# Redesigning a Nanobody Against a Helix-Turn-Helix Protein

The target is a helix-turn-helix protein, a member of a broad family best known for binding DNA. The sequence used here may be only one domain of it.

Target sequence: MNHVKRMLYGSLSQKYSNKEIADKLGMGVGTITKYFSRDGTPKNMTLETLYKLADMAGVVISFTFKDIPE

The site combines two kinds of surface. One is the target's first helix, which presents His3, Val4, Arg6, Met7 and Leu8. The other is a strand running from Val59 to Thr64, with Asp55 and Gly58 just before it. Much of this surface is greasy, with polar and charged groups around it.

The binder is a nanobody, a single antibody domain that usually grips its target through three loops, CDR1, CDR2 and CDR3.

Starting sequence: QVQLQESGGGLVQPGGSLRLSCAASGDVQGIVAWGWYRQSPGKQRELVATIFKGGIILHVYSVKGRFTISRENAKNAWYLQMNSLKPEDTGVYYCHASTGNFRESWGQGTQVTVSS

Co-folded model of the target and the binder:
């Protein structure tokens, strides 16, 4: 999950500042910083927030069960 | 260190298909994300698709339904099947790998050109 969050943040940071992300989500900038902290344990986020971030980034989240060992 | 090598790029007409391949060597046991990015001239490198350990996939909206990412666990290889190609898909495509400690590796890029 931390890699998914980090990659979404990478895409968002090309388009938006942390303040802009926080404003669109109705959160404080400090909360956004905690979600994507590199130091210590990043704050967990709800699935709803994760999908909102994906939508902002123009990214679709899906799952595959085909990643099964031989 | 992880070394990545792309193959499969080329010139195709609109509506055509290409399949990109990435082969990884070196310290491949730590990789947890296997991806593809692209870059058009004068633009920033952008995510196209990534598959994560555990089966989560991210796609940019513009490639949904047209591009399929897949991975072969035993070969340390992953692929991008690109169908219904459009001129807007033109660019240099880079394979990308990320480890559990967030170290990233990039291929050197393969050119994809979609032109009538």
């Amino acid at each position: 999950m931390n890699h998914v969050k980090r990659m979404l943040y990478g895409s968002l940071s090309q388009k938006y500042s942390n303040k802009e992300i926080a404003d669109k989500l109705g959160m404080g900038v400090g909360t956004i910083t905690k979600y994507f902290s590199r130091d210590g344990t990043p704050k967990n986020m709800t699935l709803e927030t994760l999908y909102k971030l994906a939508d902002m980034a123009g990214v679709v989240i899906s799952f595959t069960f085909k990643d099964i060992p031989e | 260190q992880v070394q990545l090598q792309e193959s499969g790029g080329g010139l195709v007409q609109p509506g055509g298909s290409l399949r990109l391949s990435c082969a990884a060597s070196g310290d491949v046991q730590g990789i947890v994300a296997w991806g593809w990015y692209r870059q058009s001239p004068g633009k920033q490198r952008e995510l196209v698709a990534t598959i994560f350990k555990g089966g989560i996939i991210l796609h940019v909206y513009s490639v949904k339904g047209r591009f399929t990412i897949s991975r072969e666990n035993a070969k340390n290889a992953w692929y991008l099947q690109m169908n219904s190609l459009k001129p807007e898909d033109t660019g240099v495509y880079y394979c990308h790998a990320s480890t559990g400690n967030f170290r990233e590796s990039w291929g050197q890029g393969t050119q994809v050109t979609v032109s009538s």

Residues are numbered sequentially along each chain as shown. At the outset, the binder's CDR2 covered both the helix and the strand, while CDR3 reached the start of the helix. Each candidate was built from the parent sequence, meaning the best design so far, and became the new parent only if it was predicted to bind better. All the structures, gains, losses and ties described here are computed estimates, not laboratory measurements.

## 1. Thr99→Ser

Scoring Thr99→Ser suggests unchanged binding to the target, so the parent sequence stayed as it was. Binder residue 99 sits in CDR3, where the threonine's backbone hydrogen-bonded to the target's His3. Serine kept that bond. The two side chains are both small and carry a hydroxyl, and the contact came from the backbone, which probably explains the tie.

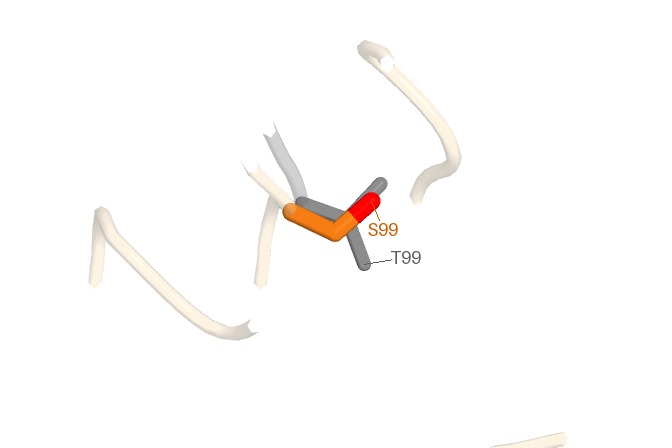
Close-up of Thr99→Ser, with the old side chain in gray and the new one in orange; target residues are blue in these views, but none is close enough to be drawn here. Each close-up shows one of several predicted models, with close polar atoms joined by dashes; the discussion ignores those that don't recur across predictions.

## 2. Ile57→Leu

Scoring of Ile57→Leu against the target places it level with the parent sequence, which was therefore retained. Ile57, in CDR2, paired backbone to backbone with the target's Ser62 and rested its side chain against Thr64. Leucine preserved the pairing but lost the Thr64 contact, and the neighboring Leu58 lost its contact with the target's Leu8. Isoleucine and leucine are equally greasy and similar in size, which may be why the predicted cost was negligible.

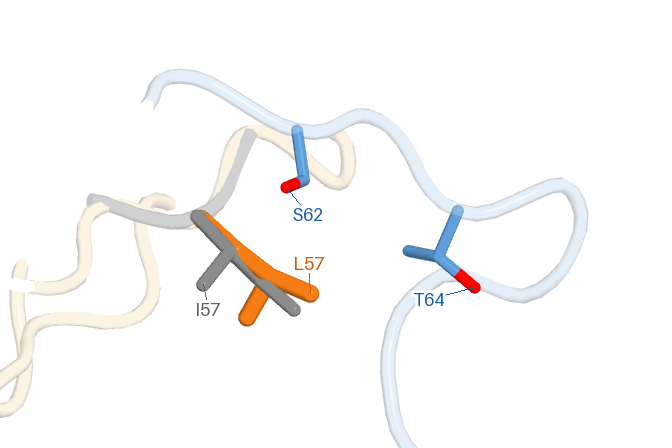
Close-up of Ile57→Leu, with the target's Ser62 and Thr64.

## 3. Ile51→Thr, Leu58→Tyr and His59→Trp

Adding Ile51→Thr, Leu58→Tyr and His59→Trp to the binder should make binding much weaker, and the parent sequence was kept. All three positions lie in CDR2. Ile51 had only marginal contact with the target's Thr64, but Leu58 nestled among Val4, Leu8, Val59 and Ile61, and His59 paired through its backbone with Val60. In the new model, none of the three replacements settled into a dependable position. Two large aromatic rings may have been too bulky for this closely packed area, though the trial cannot separate the three changes.

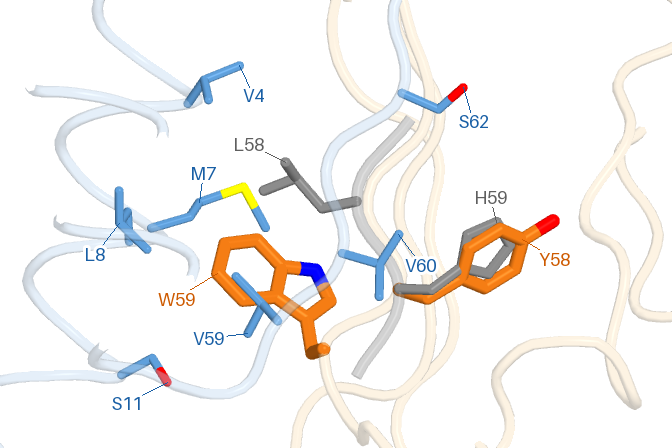
Close-up of His59→Trp and Leu58→Tyr, with the target's Val4, Met7, Leu8, Ser11, Val59, Val60 and Ser62.

## 4. Phe52→Trp

The Phe52→Trp variant was built from the parent sequence. Toward the target, it is the weaker binder by prediction, and it was not carried forward. Phe52, in CDR2, lay across the target's His3, Val4 and Met7 on the first helix. The tryptophan could not be placed reliably, so its contacts are uncertain. Both side chains are aromatic, but tryptophan is larger, and the space beside the helix may not accommodate the extra bulk.

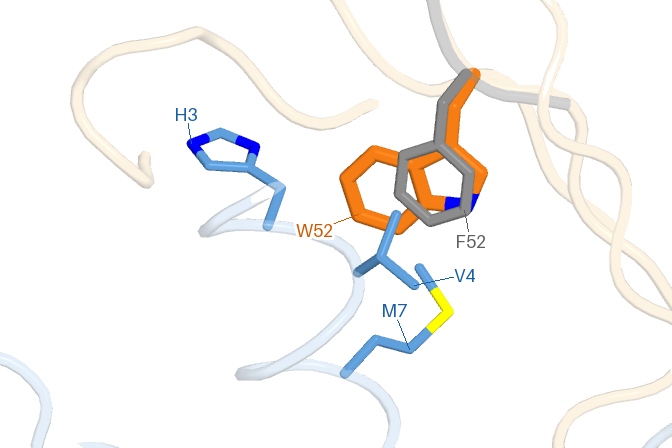
Close-up of Phe52→Trp, with the target's His3, Val4 and Met7.

## 5. Leu58→Pro

In silico, Leu58→Pro should lower affinity for the target by a wide margin, so the parent sequence remained in place. This is the CDR2 position whose leucine touched Val4 and Leu8 on the target's helix and Val59 and Ile61 on its strand. Proline had no trustworthy placement in the model. Its ring restricts the backbone and offers less greasy surface than leucine, and either property could have upset the fit.

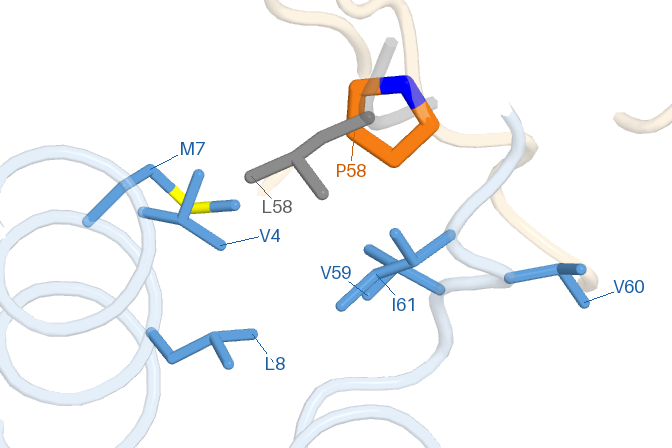
Close-up of Leu58→Pro, with the target's Val4, Met7, Leu8, Val59, Val60 and Ile61.

## 6. Leu58→Met

The Leu58→Met variant, set against the parent sequence, is a stronger binder of the target by prediction, and it became the new parent. Methionine touched the same four target residues as leucine had: Val4, Leu8, Val59 and Ile61. Nearby, the binder's His59 gained contact with Val60, while Tyr37 lost Met7, Tyr61 lost Val59 and Lys64 lost Val60. Methionine is greasy, like leucine, which fits the retained contacts, but the contact changes do not explain the improvement.

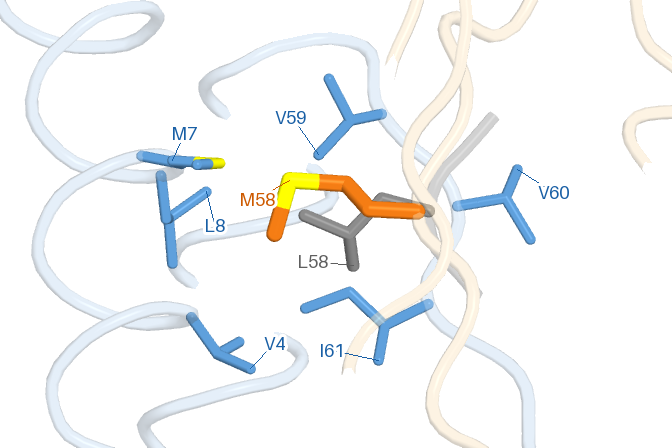
Close-up of Leu58→Met, with the target's Val4, Met7, Leu8, Val59, Val60 and Ile61.

## 7. Lys53→Trp, Ile56→Thr and Phe102→His

Scoring Lys53→Trp, Ile56→Thr and Phe102→His together suggests poorer binding to the target, and the parent sequence stood. Position 53, in CDR2, had no lasting target contact before or after. Also in CDR2, Ile56 had leaned on Val4 and Phe63, but threonine reached only Phe63. In CDR3, Phe102 had covered Asn2, His3 and Arg6; histidine lost Asn2 but formed hydrogen bonds to His3 and Arg6. Swapping greasy surface for polar groups may have cost more than those bonds returned, although no single replacement can be blamed.

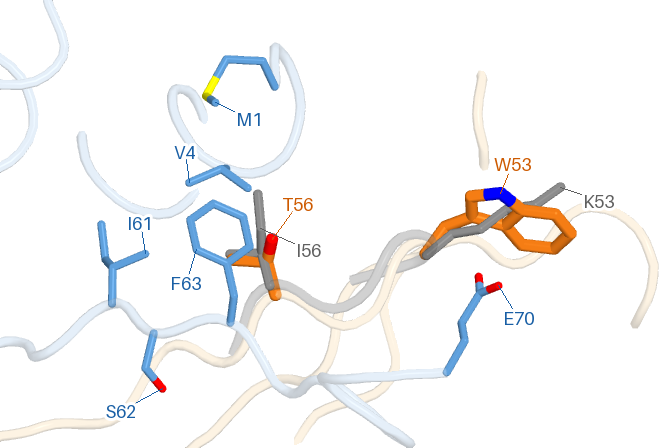
Close-up of Ile56→Thr and Lys53→Trp, with the target's Met1, Val4, Ile61, Ser62, Phe63 and Glu70.

## 8. Ile56→Val, His59→Met and Gly100→Lys

Scoring of Ile56→Val, His59→Met and Gly100→Lys against the target places the trio above the parent sequence, and all three were carried forward. In CDR2, Val56 maintained the contacts with Val4 and Phe63. Met59 kept the backbone pairing with Val60 but lost the side-chain contact there. In CDR3, residue 100 remained at the margin of His3. The contacts do not account for the predicted gain, and the three changes were never tested apart, so credit belongs only to the set.

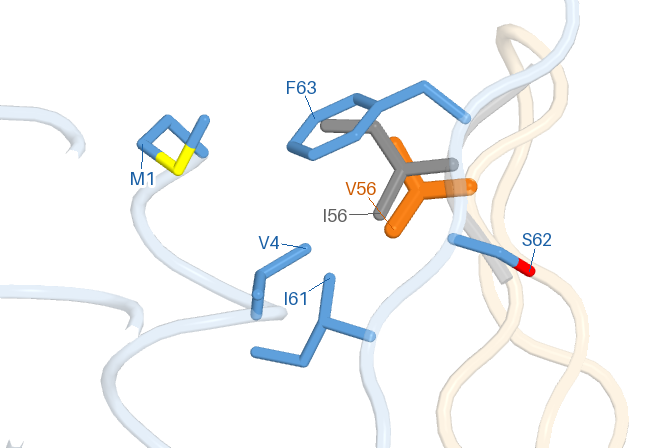
Close-up of Ile56→Val, with the target's Met1, Val4, Ile61, Ser62 and Phe63.

## 9. Ala33→Ser

Adding Ala33→Ser to the binder should make binding no different, so the parent sequence did not change. Residue 33 is in CDR1, where alanine only grazed the target's Met7, and serine did the same. The binder's Leu47 picked up a contact with Met7. Both side chains at position 33 are small, and with so little contact at stake, the added hydroxyl probably had little influence.

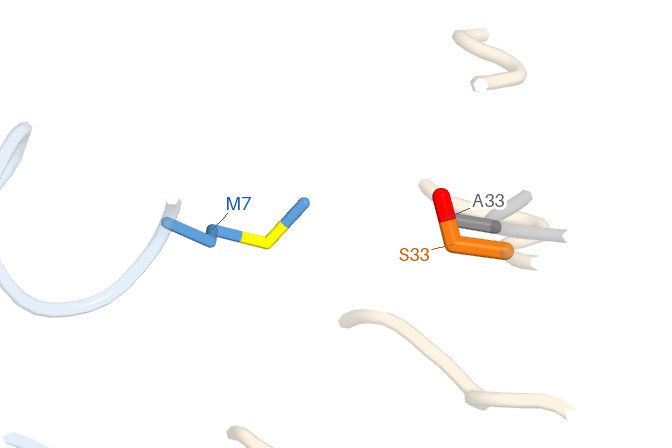
Close-up of Ala33→Ser, with the target's Met7.

## 10. Gly55→Thr

The Gly55→Thr variant was built from the parent sequence. Toward the target, it is predicted to be the weaker binder, and it was set aside. Gly55, in CDR2, hydrogen-bonded through its backbone to Thr64. Threonine also bonded to Thr64, now backbone to backbone, and touched Asp67. The binder's Tyr61 gained a hydrogen bond to Asp55 and contacts with Gly58 and Val59, but Phe52 lost Met7. That loss on the greasy helix face may have mattered, though the overall tally of contacts does not explain the decline.

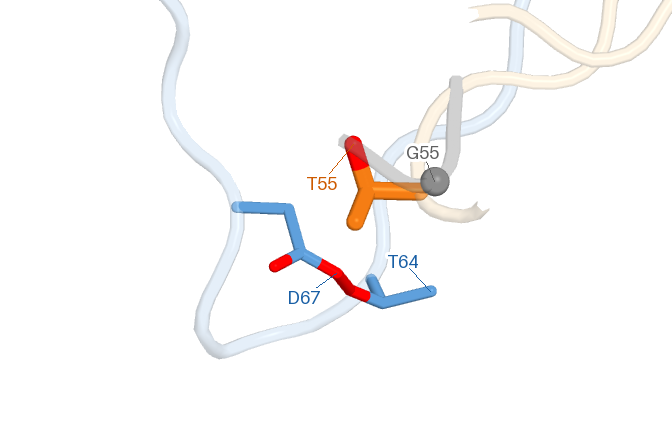
Close-up of Gly55→Thr, with the target's Thr64 and Asp67.

## 11. Phe52→Ser, Lys100→Thr and Phe102→Leu

In silico, combining Phe52→Ser, Lys100→Thr and Phe102→Leu should lower affinity for the target, and the parent sequence was retained. In CDR2, Ser52 only skimmed His3 and Val4 and no longer met Met7. In CDR3, Thr100 lost the slight contact with His3, while Leu102 held His3 and Arg6 but not Asn2. The backbone hydrogen bond from Thr99 to His3 also disappeared. Less greasy and aromatic surface is a plausible cause, but this trial does not divide the loss among the three positions.

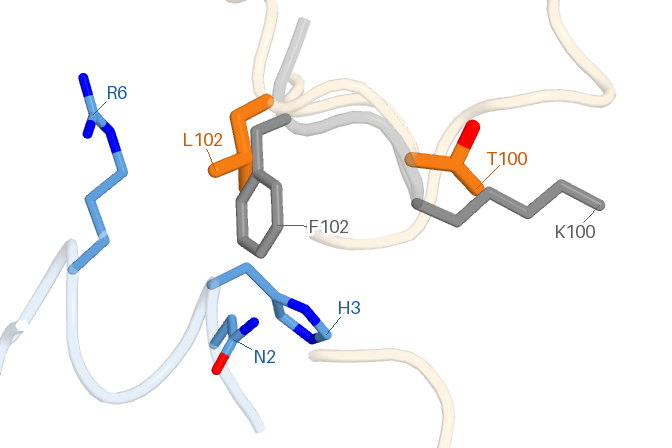
Close-up of Phe102→Leu and Lys100→Thr, with the target's Asn2, His3 and Arg6.

## 12. Phe102→Leu

The Phe102→Leu variant, set against the parent sequence, is a weaker binder of the target according to the model, and it was not adopted. Here the CDR3 replacement was tested alone. Phenylalanine had spanned Asn2, His3 and Arg6 at the start of the helix; leucine kept the latter two and lost Asn2. Leucine is greasy but lacks an aromatic ring, which suggests that greasiness alone does not replace what phenylalanine provides here.

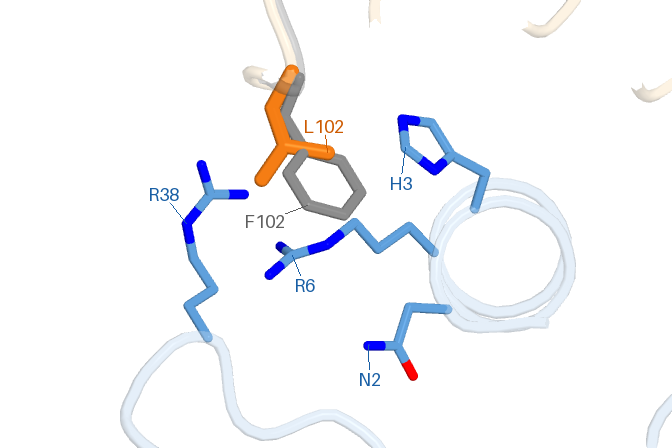
Close-up of Phe102→Leu, with the target's Asn2, His3, Arg6 and Arg38.

## 13. Phe102→Thr

Scoring Phe102→Thr suggests poorer binding to the target, leaving the parent sequence in place. At this same CDR3 position, threonine touched only Arg6, so the contacts with Asn2 and His3 were gone. Elsewhere, the binder's Tyr61 gained a hydrogen bond to Asp55 and contacts with Gly58 and Val59, without rescuing the prediction. Threonine is smaller and more polar than phenylalanine, and it probably covers too little of the helix's start.

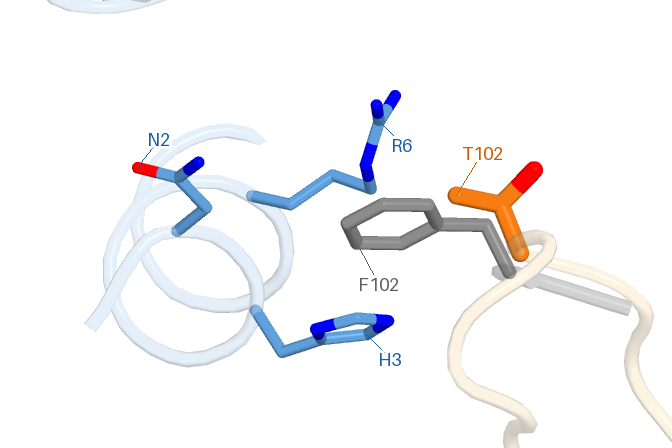
Close-up of Phe102→Thr, with the target's Asn2, His3 and Arg6.

## 14. Phe52→Asp, Ile57→Gly and Ser98→Asp

Scoring of Phe52→Asp, Ile57→Gly and Ser98→Asp against the target places the combination below the parent sequence, which was kept. In CDR2, Asp52 hydrogen-bonded to the backbone of Met1 and touched Val4, but lost His3 and Met7. Gly57 kept the backbone pairing with Ser62. In CDR3, Asp98 gained a hydrogen bond to His3 and a salt bridge with Arg6. Tyr61 again gained contacts around Asp55, while Thr50 lost Met7, Thr99 lost its bond to His3 and Phe102 lost Asn2. Putting a charge where Phe52 had met greasy residues may have outweighed the new polar bonds, but the edits were not separated.

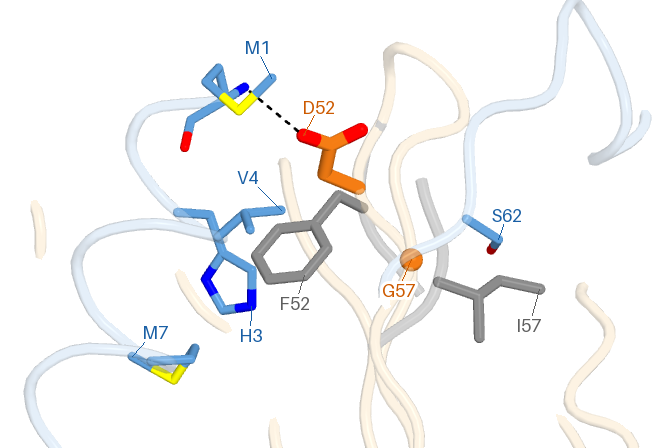
Close-up of Phe52→Asp and Ile57→Gly, with the target's Met1, His3, Val4, Met7 and Ser62.

## 15. Ser98→Val

Adding Ser98→Val to the binder should make binding tighter, and the variant became the new parent. Position 98, in CDR3, had only slight contact with the target's His3 and Met7, and that remained true with valine. The recorded contacts therefore do not explain the gain. One possibility is that a small greasy side chain suits the neighborhood of Met7 better than a polar hydroxyl.

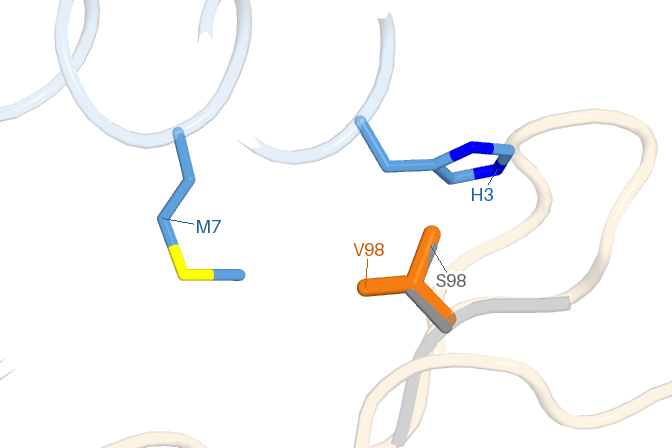
Close-up of Ser98→Val, with the target's His3 and Met7.

## 16. Val98→Lys

The Val98→Lys variant was built from the parent sequence. Toward the target, it is predicted to be much the weaker binder, and valine was retained. Lysine made fuller contact with Met7 than valine had, and the binder's Tyr37 also reached Met7. Against that, Thr99 lost its backbone hydrogen bond to His3 and Phe102 lost Asn2. Lysine's positive charge near the target's Arg6, also positive, is a likely source of trouble.

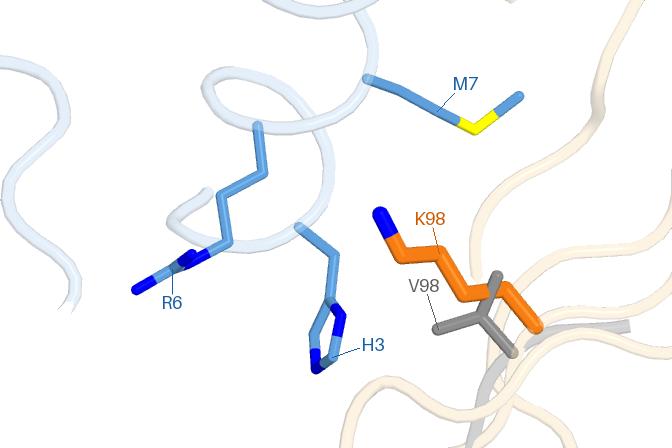
Close-up of Val98→Lys, with the target's His3, Arg6 and Met7.

## 17. Gly55→Tyr, Val56→Tyr and Lys100→Pro

In silico, the set Gly55→Tyr, Val56→Tyr and Lys100→Pro should sharply lower affinity for the target, so the parent sequence held. In CDR2, Tyr55 paired with Thr64 and reached Phe65 and Lys66, while Tyr56 kept Val4 and Phe63 and added Met1. In CDR3, Pro100 lost the faint contact with His3, and Thr99 lost its bond to the same residue. The binder's Asn73 gained Glu70. Two bulky tyrosines may have strained the fit despite their added contacts, but the effects cannot be assigned individually.

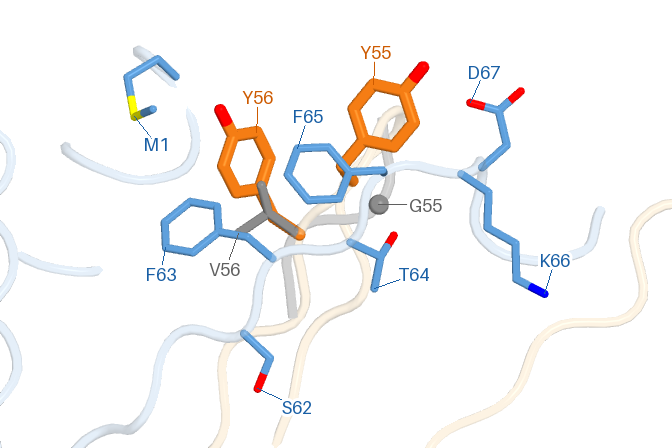
Close-up of Val56→Tyr and Gly55→Tyr, with the target's Met1, Ser62, Phe63, Thr64, Phe65, Lys66 and Asp67.

## 18. Ile57→Val, Val98→Tyr and Phe102→Lys

The variant carrying Ile57→Val, Val98→Tyr and Phe102→Lys, set against the parent sequence, is a far weaker binder of the target by prediction, and it was dropped. Val57, in CDR2, preserved the backbone pairing with Ser62. In CDR3, Tyr98 rested on His3, and Lys102 exchanged all of phenylalanine's contacts for a hydrogen bond to the backbone of Arg38. His96 gained Met7, but Thr99 lost its bond to His3. Losing the aromatic ring at 102 probably hurt, although the three effects remain entangled.

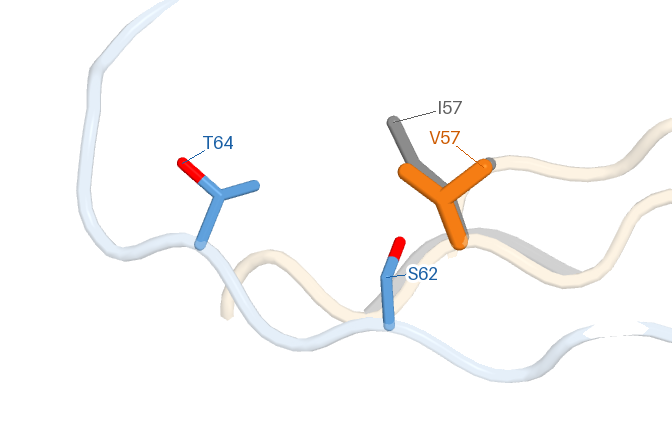
Close-up of Ile57→Val, with the target's Ser62 and Thr64.

## 19. Phe52→Tyr

Scoring Phe52→Tyr suggests much poorer binding to the target, and the parent sequence was left unchanged. At this CDR2 position, tyrosine still touched His3, Val4 and Met7. The binder's Tyr37 gained Met7, while Gln44 lost the target's Gln14. Because the main contacts survived, they do not explain the size of the drop. Tyrosine's extra hydroxyl, a polar group set against a largely greasy patch, is a possible cause.

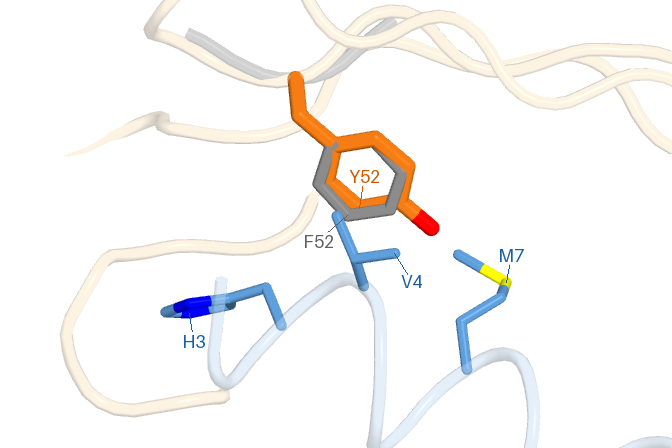
Close-up of Phe52→Tyr, with the target's His3, Val4 and Met7.

## The final design

The best design overall was the Ser98→Val candidate, which also carried Ile56→Val, Leu58→Met, His59→Met and Gly100→Lys. It was predicted to bind far better than the starting design, with moderate confidence in its modelled interface.

Final sequence: QVQLQESGGGLVQPGGSLRLSCAASGDVQGIVAWGWYRQSPGKQRELVATIFKGGVIMMVYSVKGRFTISRENAKNAWYLQMNSLKPEDTGVYYCHAVTKNFRESWGQGTQVTVSS

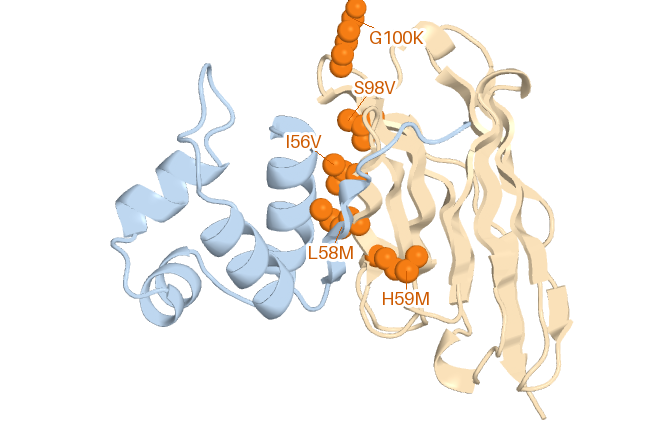
The whole final complex, with the target in pale blue, the binder in pale orange and the side chains that differ from the start shown as orange spheres.

## What this target wants from a binder

The predictions favor a greasy CDR2 that bridges the target's first helix and its strand, supported by an aromatic anchor in CDR3.

Position 52 favors phenylalanine against His3, Val4 and Met7. Tryptophan and tyrosine each lowered the prediction alone, and serine and aspartate appeared only in losing combinations. Position 102 also favors phenylalanine, over Asn2, His3 and Arg6. Leucine and threonine fell short alone, while histidine and lysine did so in company.

Position 58 wants a flexible, greasy side chain that can touch both helix and strand: methionine was preferred to leucine, and proline is best avoided. Valine at 56 belonged to a successful set, so its own contribution is unproven, as are those of Met59 and Lys100.

Position 98 favors small, greasy valine over serine, and lysine there should be avoided. At 55, glycine is the safer choice, since threonine alone was predicted to weaken binding. Position 57 chiefly supplies backbone pairing with Ser62 and tolerated leucine. Serine was likewise tolerated at 99, where the backbone meets His3, and at 33, on the margin of the site.

The broader lesson is that more contacts did not reliably mean a better prediction. Several losing candidates gained hydrogen bonds, a salt bridge or wider coverage. For this target, the predictions favor preserving the two phenylalanines and the backbone pairing along the strand, then making modest greasy replacements around them, while avoiding added bulk at 52 and 55 and positive charge at 98.